The target was an Hpt domain-containing protein from Rhizobiaceae.

Target sequence: MPAYAIAFNRPETECRMTSAERPIDFDHLARQTMGQKDLEAEVLRLFLRQARDCVRSIHASQGKDRVGIAHTLKGSARGIGAFNVADQAARLEEMPDDAERVEALCEAVVAVENFLLRLSR

Starting nanobody, numbered sequentially along the chain: QVQLQESGGGLVQAGGSLRLSCAASGSTSDLNLAGWYRQAPGKQREFVAISLDASTSYAGSVKGRFTISRDNAKNTVYLQMNSLEPEDTAVYYCNVQAGDTFYWGQGTQVTVSA

A model of the two together, with the target as the first chain:
Amino acid sequence: MPAYAIAFNRPETECRMTSAERPIDFDHLARQTMGQKDLEAEVLRLFLRQARDCVRSIHASQGKDRVGIAHTLKGSARGIGAFNVADQAARLEEMPDDAERVEALCEAVVAVENFLLRLSR
Amino acid sequence: QVQLQESGGGLVQAGGSLRLSCAASGSTSDLNLAGWYRQAPGKQREFVAISLDASTSYAGSVKGRFTISRDNAKNTVYLQMNSLEPEDTAVYYCNVQAGDTFYWGQGTQVTVSA
């Protein structure tokens, strides 16, 4: 009897995104880019490159060096409508050595990266 | 409230150069996304150049001729325009982000004569 009770449903790996996993406010981005699709792509490409560099630098640093990196990413993220990235960067800026805040920022950046990879096909 | 003052426009012969400036006042935040846009008579406003932190991007028609730059200490954004062509004739607008609010300048006329 108990042995079959362990049957697992598939994790929702392909569907784990929720409405909160739309990491770019495209209405905001469209206002910045005047609705031009090629410009939107270029802005997002610039941001993703910067965000990846910031995450690497955060992992290689600590303390006040992280504050500067987080501050830069916060401002950039607001420019493109990546508001969750901006929020997590602001939280890390306040407590740069908090490991949970580092992880939350990295997850927010990964969410943007995964989202943009799906758009770039 | 942030206010933008554009300057540096004018009349120039084809092949000439101009440098546009856009000074932001009333903001205590760093400039984040900043850019230049232009609108020729009878056309839609179009992207010219953008800057996000240290990274830049340009419209294809101006790449290699125009350079966006910034001086964060002065909260000022620049557009160096070289090898100007009559097709560059337009009103040029500065757009900057301070915080999560975007501000537009009033525009400066650039006229390139053949």

All structures and rankings below were computed, so every statement about binding is a prediction and not a measurement.

## Mutant 1: I50W and Q97W

Introducing I50W in CDR2 and Q97W in CDR3 gave a mutant that ranked far worse than the starting design. Binder I50 had rested on a hydrophobic patch formed by target L39, V43 and L46, while binder Q97 had lain against target R78 and hydrogen-bonded to the backbone of G79. The mutant could not be placed reliably on the target. One or both tryptophans may have been too bulky, but their effects could not be separated. The starting design remained the current lead.

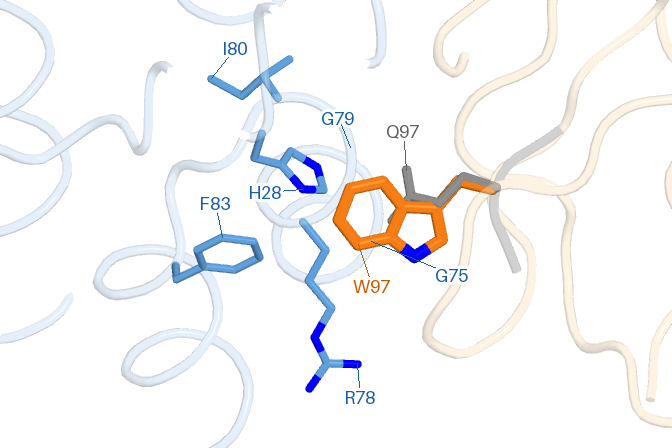
Q97W near target G75, R78 and G79, with the mutant laid onto the earlier pose (old side chain gray, new side chain orange, target residues blue). Here and below, any dashes link polar atoms that lie close in one sampled model; some don't hold up in repeat predictions, and the text doesn't count them.

## Mutant 2: F102W

The single CDR3 substitution F102W ranked better than the starting design. Binder F102 had contacted target H28, Q32 and G79. W102 kept Q32 and G79, reached T33, L39 and V43, and formed hydrogen bonds from its own backbone to Q32 and to the target backbone at G79. The indole offers more nonpolar surface than a phenyl ring, along with an NH donor, which plausibly suited a site combining aliphatic side chains with exposed backbone.

Elsewhere, binder N32, L33 and Y37 gained contacts with target S76, V43 and Q36, respectively. Binder F47 lost target L39, and binder D53 lost its hydrogen bond to target Q50. This mutant became the current lead.

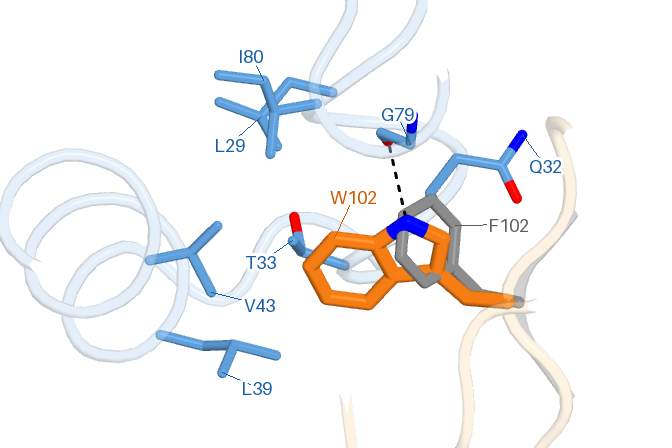
F102W among target Q32, T33, L39, V43 and G79, with the old binder laid onto the new pose.

## Mutant 3: D53S and D100S

With D53S in CDR2 and D100S in CDR3, the ranking was essentially unchanged. Binder D53 had leaned on target Q50, whereas the shorter serine only grazed Q50 and T72. Binder D100 had made marginal contact with target H28, Q32, R78 and F83, and S100 formed a hydrogen bond to H28 through its backbone. Binder N32 also lost contact with target S76. Small gains and losses may have cancelled, and neither substitution was kept.

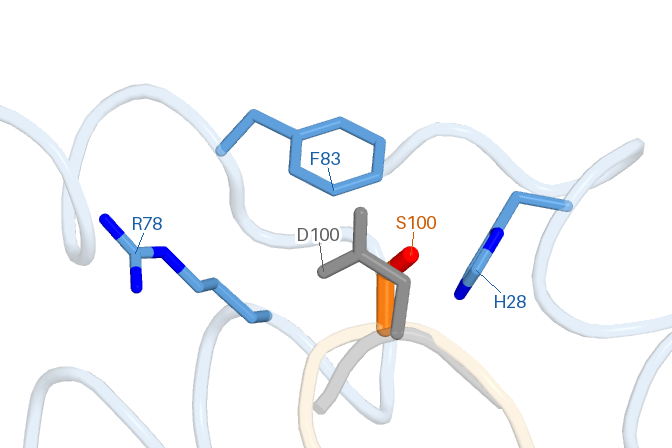
D100S beside target H28, R78 and F83.

## Mutant 4: S57L and T101P

The pairing of S57L in CDR2 with T101P in CDR3 ranked far below the current lead. Binder S57 had hydrogen-bonded to target E42 and R45 and touched L46. Leucine, which has no hydroxyl, merely lay against E42. Binder T101 had only brushed target Q32, and P101 made no consistent contact.

Binder D30 also lost its hydrogen bond to target H71, although framework residues Y37 and F47 gained contacts. Removing a polar partner from the charged target pair was a likely cost, but proline could also have distorted the loop next to binder W102. Both substitutions were discarded.

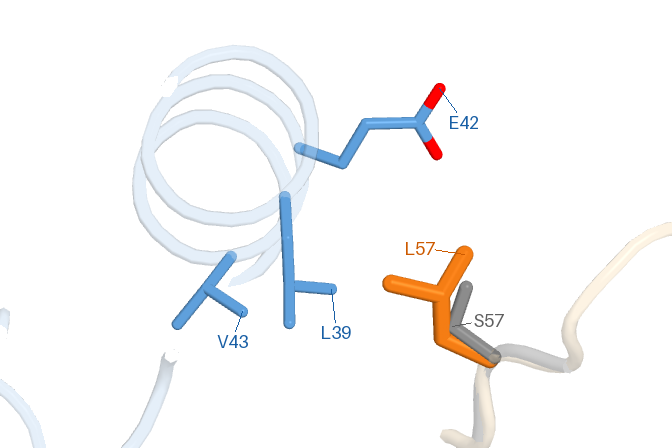
S57L near target L39, E42 and V43, with the old binder laid onto the new pose.

## Mutant 5: S57R and W102V

Combining S57R with W102V also produced a far worse ranking. No dependable binding arrangement emerged, so the new side chains could not be assigned contacts. The substitutions removed both the serine that bonded to target E42 and R45 and the indole that spanned target Q32, T33, L39, V43 and G79. Either loss could have been responsible, and the current lead was retained.

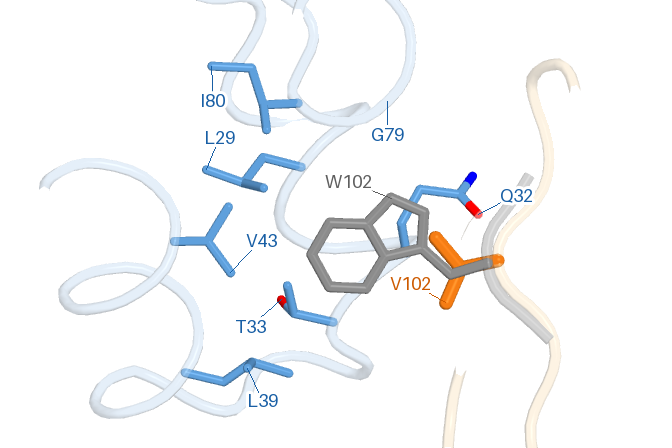
W102V near target Q32, T33, L39, V43 and G79, with the mutant laid onto the earlier pose.

## Mutant 6: S29D and D100V

S29D in CDR1, together with D100V in CDR3, improved the ranking. Binder position 29 had no persistent target contact as either serine or aspartate. Binder V100 replaced the glancing contacts of aspartate with a backbone hydrogen bond to target H28. Because S100 had made the same bond in mutant 3 without an overall gain, the contacts did not fully explain the result. Both substitutions were carried into the new current lead.

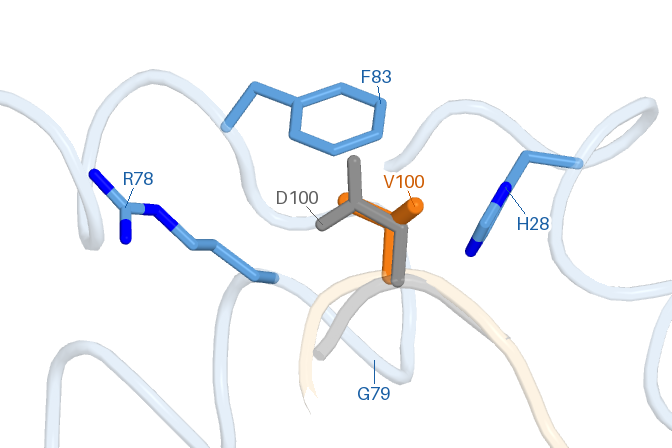
D100V beside target H28, R78, G79 and F83.

## Mutant 7: D53N, A54S and S55L

A mutant carrying the adjacent CDR2 substitutions D53N, A54S and S55L ranked above the current lead. Binder N53 exchanged the aspartate's contact with target Q50 for contact with T72 and a hydrogen bond to S76. Binder position 54 stayed clear of the target. Binder S55 had scarcely reached target L46 and R49, whereas L55 settled against L46, R49 and Q50. Binder L52 and S57 also gained contacts with target Q50 and E42, respectively.

Leucine probably covered nonpolar surface that serine had left open, including the aliphatic portions of the target arginine and glutamine. Its contribution was not isolated, however, and all three substitutions were adopted.

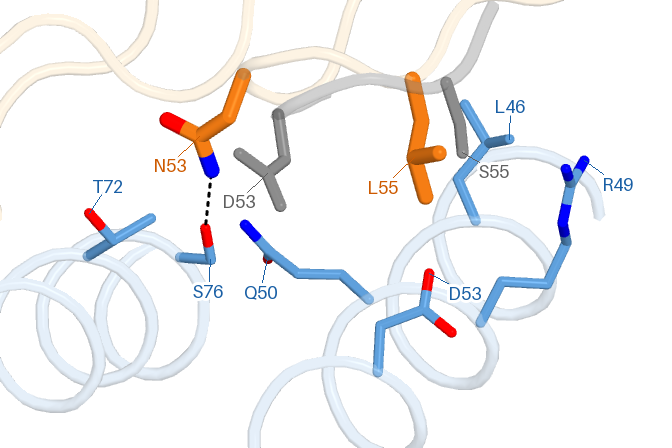
S55L and D53N with target L46, R49, Q50, T72 and S76.

## Mutant 8: L55G and A98H

The ranking fell sharply when L55G was introduced with A98H in CDR3. Binder G55 kept only a faint contact with target L46, giving up the surface that leucine had covered across L46, R49 and Q50. Binder position 98 did not engage the target before or after. Despite some new contacts elsewhere, binder N53 lost its hydrogen bond to target S76, and binder I50 and S57 lost target E42 and L46, respectively.

The pattern suggested that the side chain at position 55 helped seat CDR2, although an indirect effect of H98 could not be excluded. The current lead was unchanged.

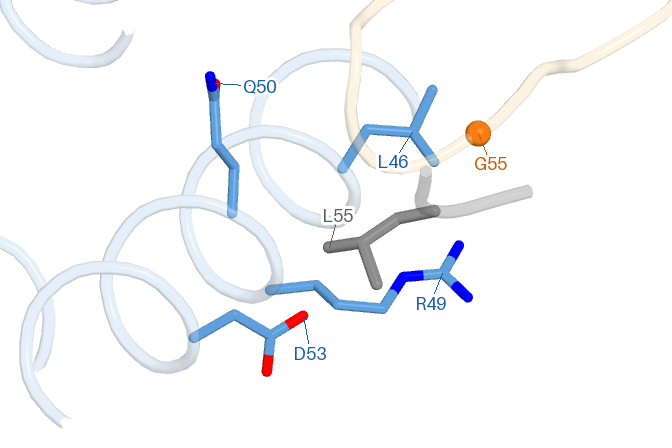
L55G facing target L46, R49, Q50 and D53.

## Mutant 9: L33I and L55F

L33I in CDR1 and L55F in CDR2 together ranked better than the current lead. Binder I33 contacted target V43, as leucine had. Binder F55 kept target R49 and Q50 but traded L46 for target D53, farther along the helix. A flat aromatic ring can lie over long polar side chains, which may have suited this surface.

Binder N53 switched its hydrogen bond from target S76 to Q50, binder L52 gained S76, and binder I50 lost E42 and L46. The improvement could not be assigned to either substitution alone, and both entered the current lead.

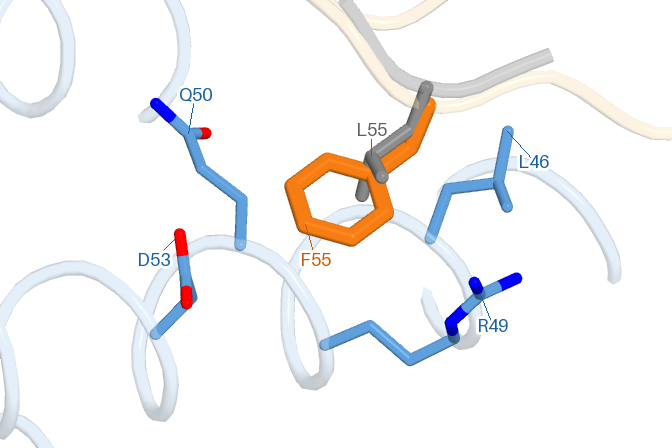
L55F alongside target L46, R49, Q50 and D53.

## Mutant 10: N32G, N53T and F55I

The combination of N32G in CDR1 with N53T and F55I in CDR2 ranked much worse. Binder N32 had rested on target G75 and S76, and glycine made no lasting contact. Binder T53 still touched target T72 but lacked the hydrogen bond to Q50. Binder I55 contacted target L46, R49 and Q50, much as L55 had, while binder L52 lost target S76. The decline may therefore have reflected thinner contact around target G75 and S76 as much as the loss of the aromatic ring. None of the substitutions was retained.

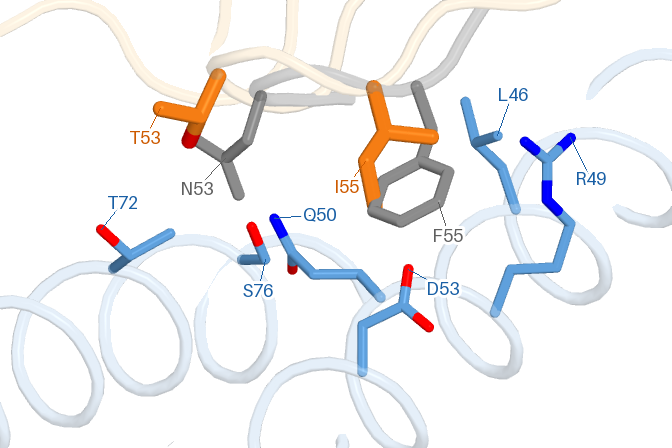
F55I and N53T with target L46, R49, Q50, T72 and S76.

## Mutant 11: W102V

On its own, W102V ranked far worse than the current lead. Binder V102 touched only target R31 and Q32, losing the tryptophan's hydrogen bonds and its reach to T33, L39 and V43. The nanobody shifted on the target, with binder I33 moving from target V43 to Q32 and G79, and binder L52 leaving Q50. This isolated substitution implied that the indole anchored the overall pose, and that W102V alone could have accounted for the outcome of mutant 5. W102 was kept.

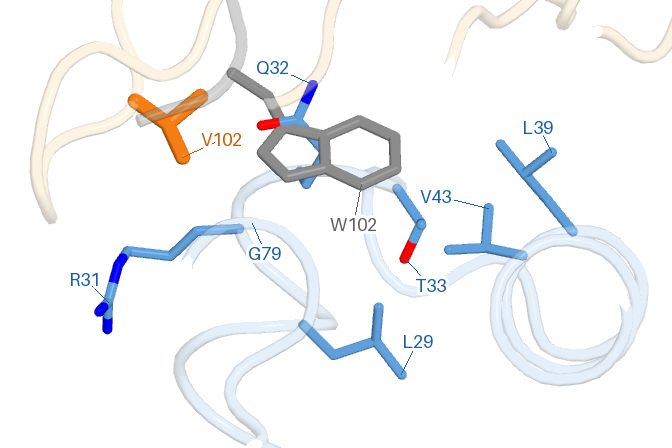
W102V among target R31, Q32, T33, L39, V43 and G79.

## Mutant 12: I33W and T56R

Substituting I33W in CDR1 and T56R in CDR2 lowered the ranking greatly. Where binder I33 had touched target V43, W33 also reached L46, F47, S76 and I80 and hydrogen-bonded to the S76 backbone. Binder T56 had been at the fringe of target L46 and R49, and R56 only skimmed L46.

Meanwhile, binder I50, L52 and N53 lost target V43, F47 and T72, respectively. The large ring may have gained its contacts by displacing CDR2, although arginine near target R49 could also have been unfavorable. The mutant was set aside.

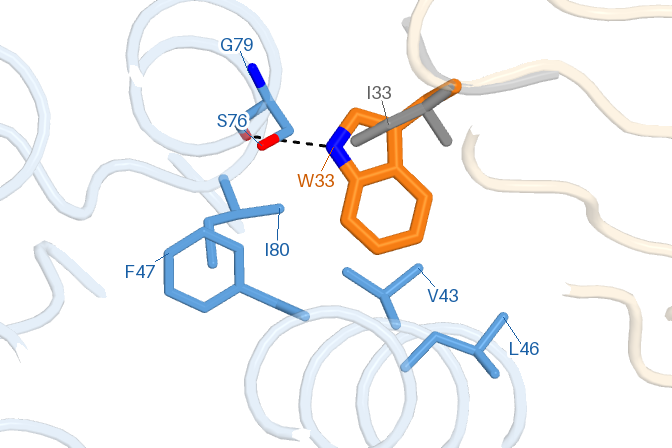
I33W against target V43, L46, F47, S76 and I80.

## Mutant 13: N32D and W102F

N32D combined with the reversion W102F ranked far behind the current lead. Binder D32 kept target G75 but lost S76. Binder F102 touched target Q32 and G79, without the tryptophan's hydrogen bonds or its contacts with T33, L39 and V43. Binder I33 again left target V43, and binder N53 lost its bond to target Q50. The result agreed with the preference for tryptophan seen in mutant 2, though the new charge at position 32 may have contributed. Neither substitution was carried forward.

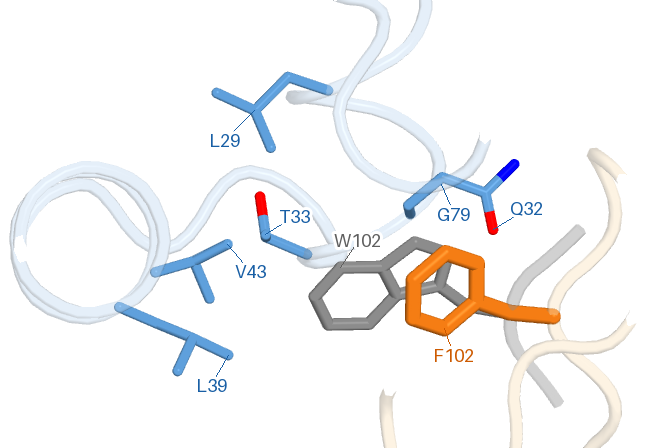
W102F near target Q32, T33, L39, V43 and G79.

## Mutant 14: N32D and S57L

Pairing N32D with S57L likewise gave a far worse ranking. Binder D32 again contacted target G75 without S76. Binder L57 lay against target E42 and L46 but could not replace the serine's hydrogen bonds to E42 and R45. Binder I33 and I50 both lost target V43, and binder N53 bonded to the backbone of target T72 instead of Q50. Each substitution had now appeared in two much poorer mutants, but never alone, so their individual costs remained uncertain. The current lead stood.

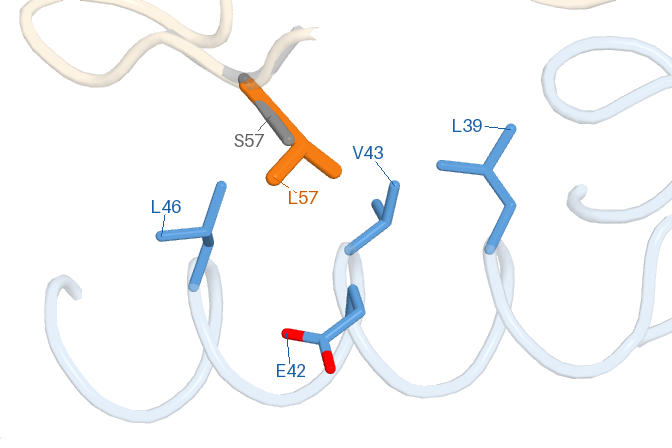
S57L near target E42, V43 and L46, with the old binder laid onto the new pose.

## Mutant 15: V100Y

The CDR3 substitution V100Y ranked about level with the current lead. Binder Y100 preserved the backbone hydrogen bond to target H28, added a hydrogen bond to R78, and lay against R78 and F83. Binder W102 also gained contact with target G79. These additions brought no clear advantage, for reasons the contacts did not reveal, and valine was retained.

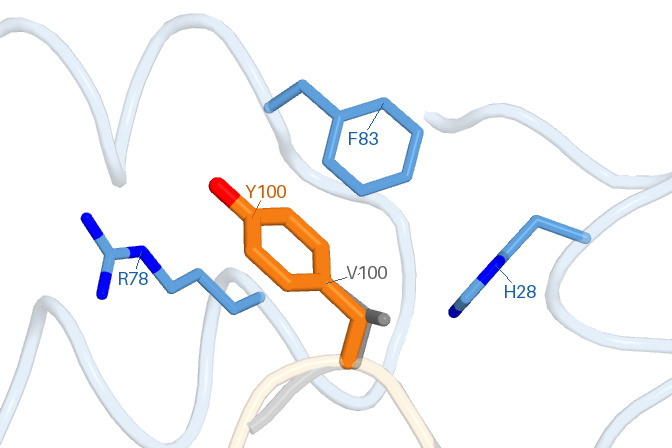
V100Y beside target H28, R78 and F83.

## Mutant 16: N32P

N32P in CDR1 made little difference to the ranking. Binder P32 rested on target G75 and S76, just as asparagine had. Glycine and aspartate, both tested in much poorer mutants, had not maintained that pairing. The site therefore seemed to need a compact, neutral side chain more than the amide itself. N32 was kept.

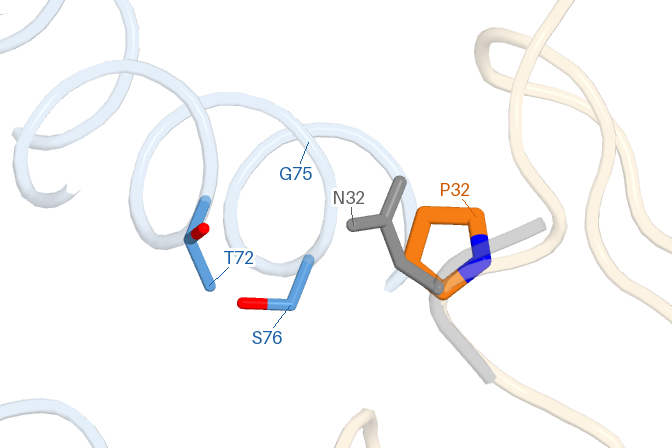
N32P next to target T72, G75 and S76.

## Final design

Mutant 9 was the best design overall. It carried S29D, L33I, D53N, A54S, S55F, D100V and F102W, ranked far better than the starting nanobody, and had a confidently predicted interface.

Final sequence: QVQLQESGGGLVQAGGSLRLSCAASGSTDDLNIAGWYRQAPGKQREFVAISLNSFTSYAGSVKGRFTISRDNAKNTVYLQMNSLEPEDTAVYYCNVQAGVTWYWGQGTQVTVSA

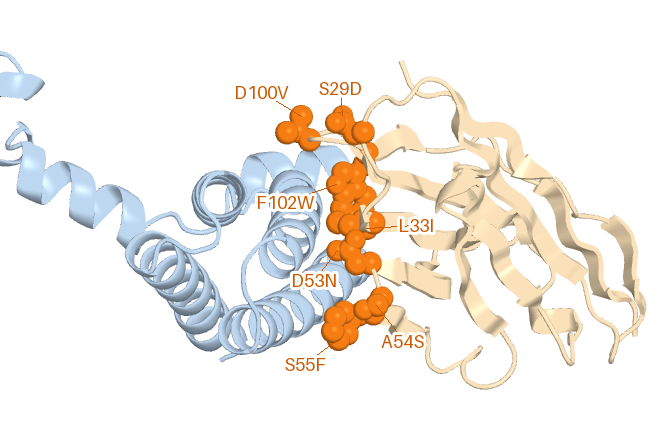
The whole final complex, with the target pale blue, the binder pale orange and side chains that differ from the start shown as orange spheres.

## What the target favored

The predictions most clearly favored tryptophan at binder position 102, covering target Q32, T33, L39 and V43 and hydrogen-bonding to the G79 backbone. Phenylalanine and valine both ranked worse there. Framework W104 supported this region through target Q32, T33, M34 and L39.

The remaining preferences rested largely on combined substitutions. In CDR2, the predictions favored a large hydrophobic residue at position 55 over target R49 and Q50, with phenylalanine in the best design. They also favored asparagine at 53, near target Q50 and T72, and serine at 57, bonding to target E42 and R45. Medium-sized aliphatic residues at binder positions 33, 50 and 52 covered target V43, L46 and F47. Asparagine or proline served at binder position 32, against target G75 and S76, while binder D30 bonded to target H71 and binder Q97 to the G75 backbone. Binder position 100 reached target H28 through its backbone and accepted valine or tyrosine.

The predictions disfavored mutants with tryptophan at binder positions 33, 50 or 97, glycine at 32 or 55, aspartate at 32, or leucine or arginine at 57. Extra contacts at one residue did not ensure a better ranking, particularly when neighboring residues lost theirs.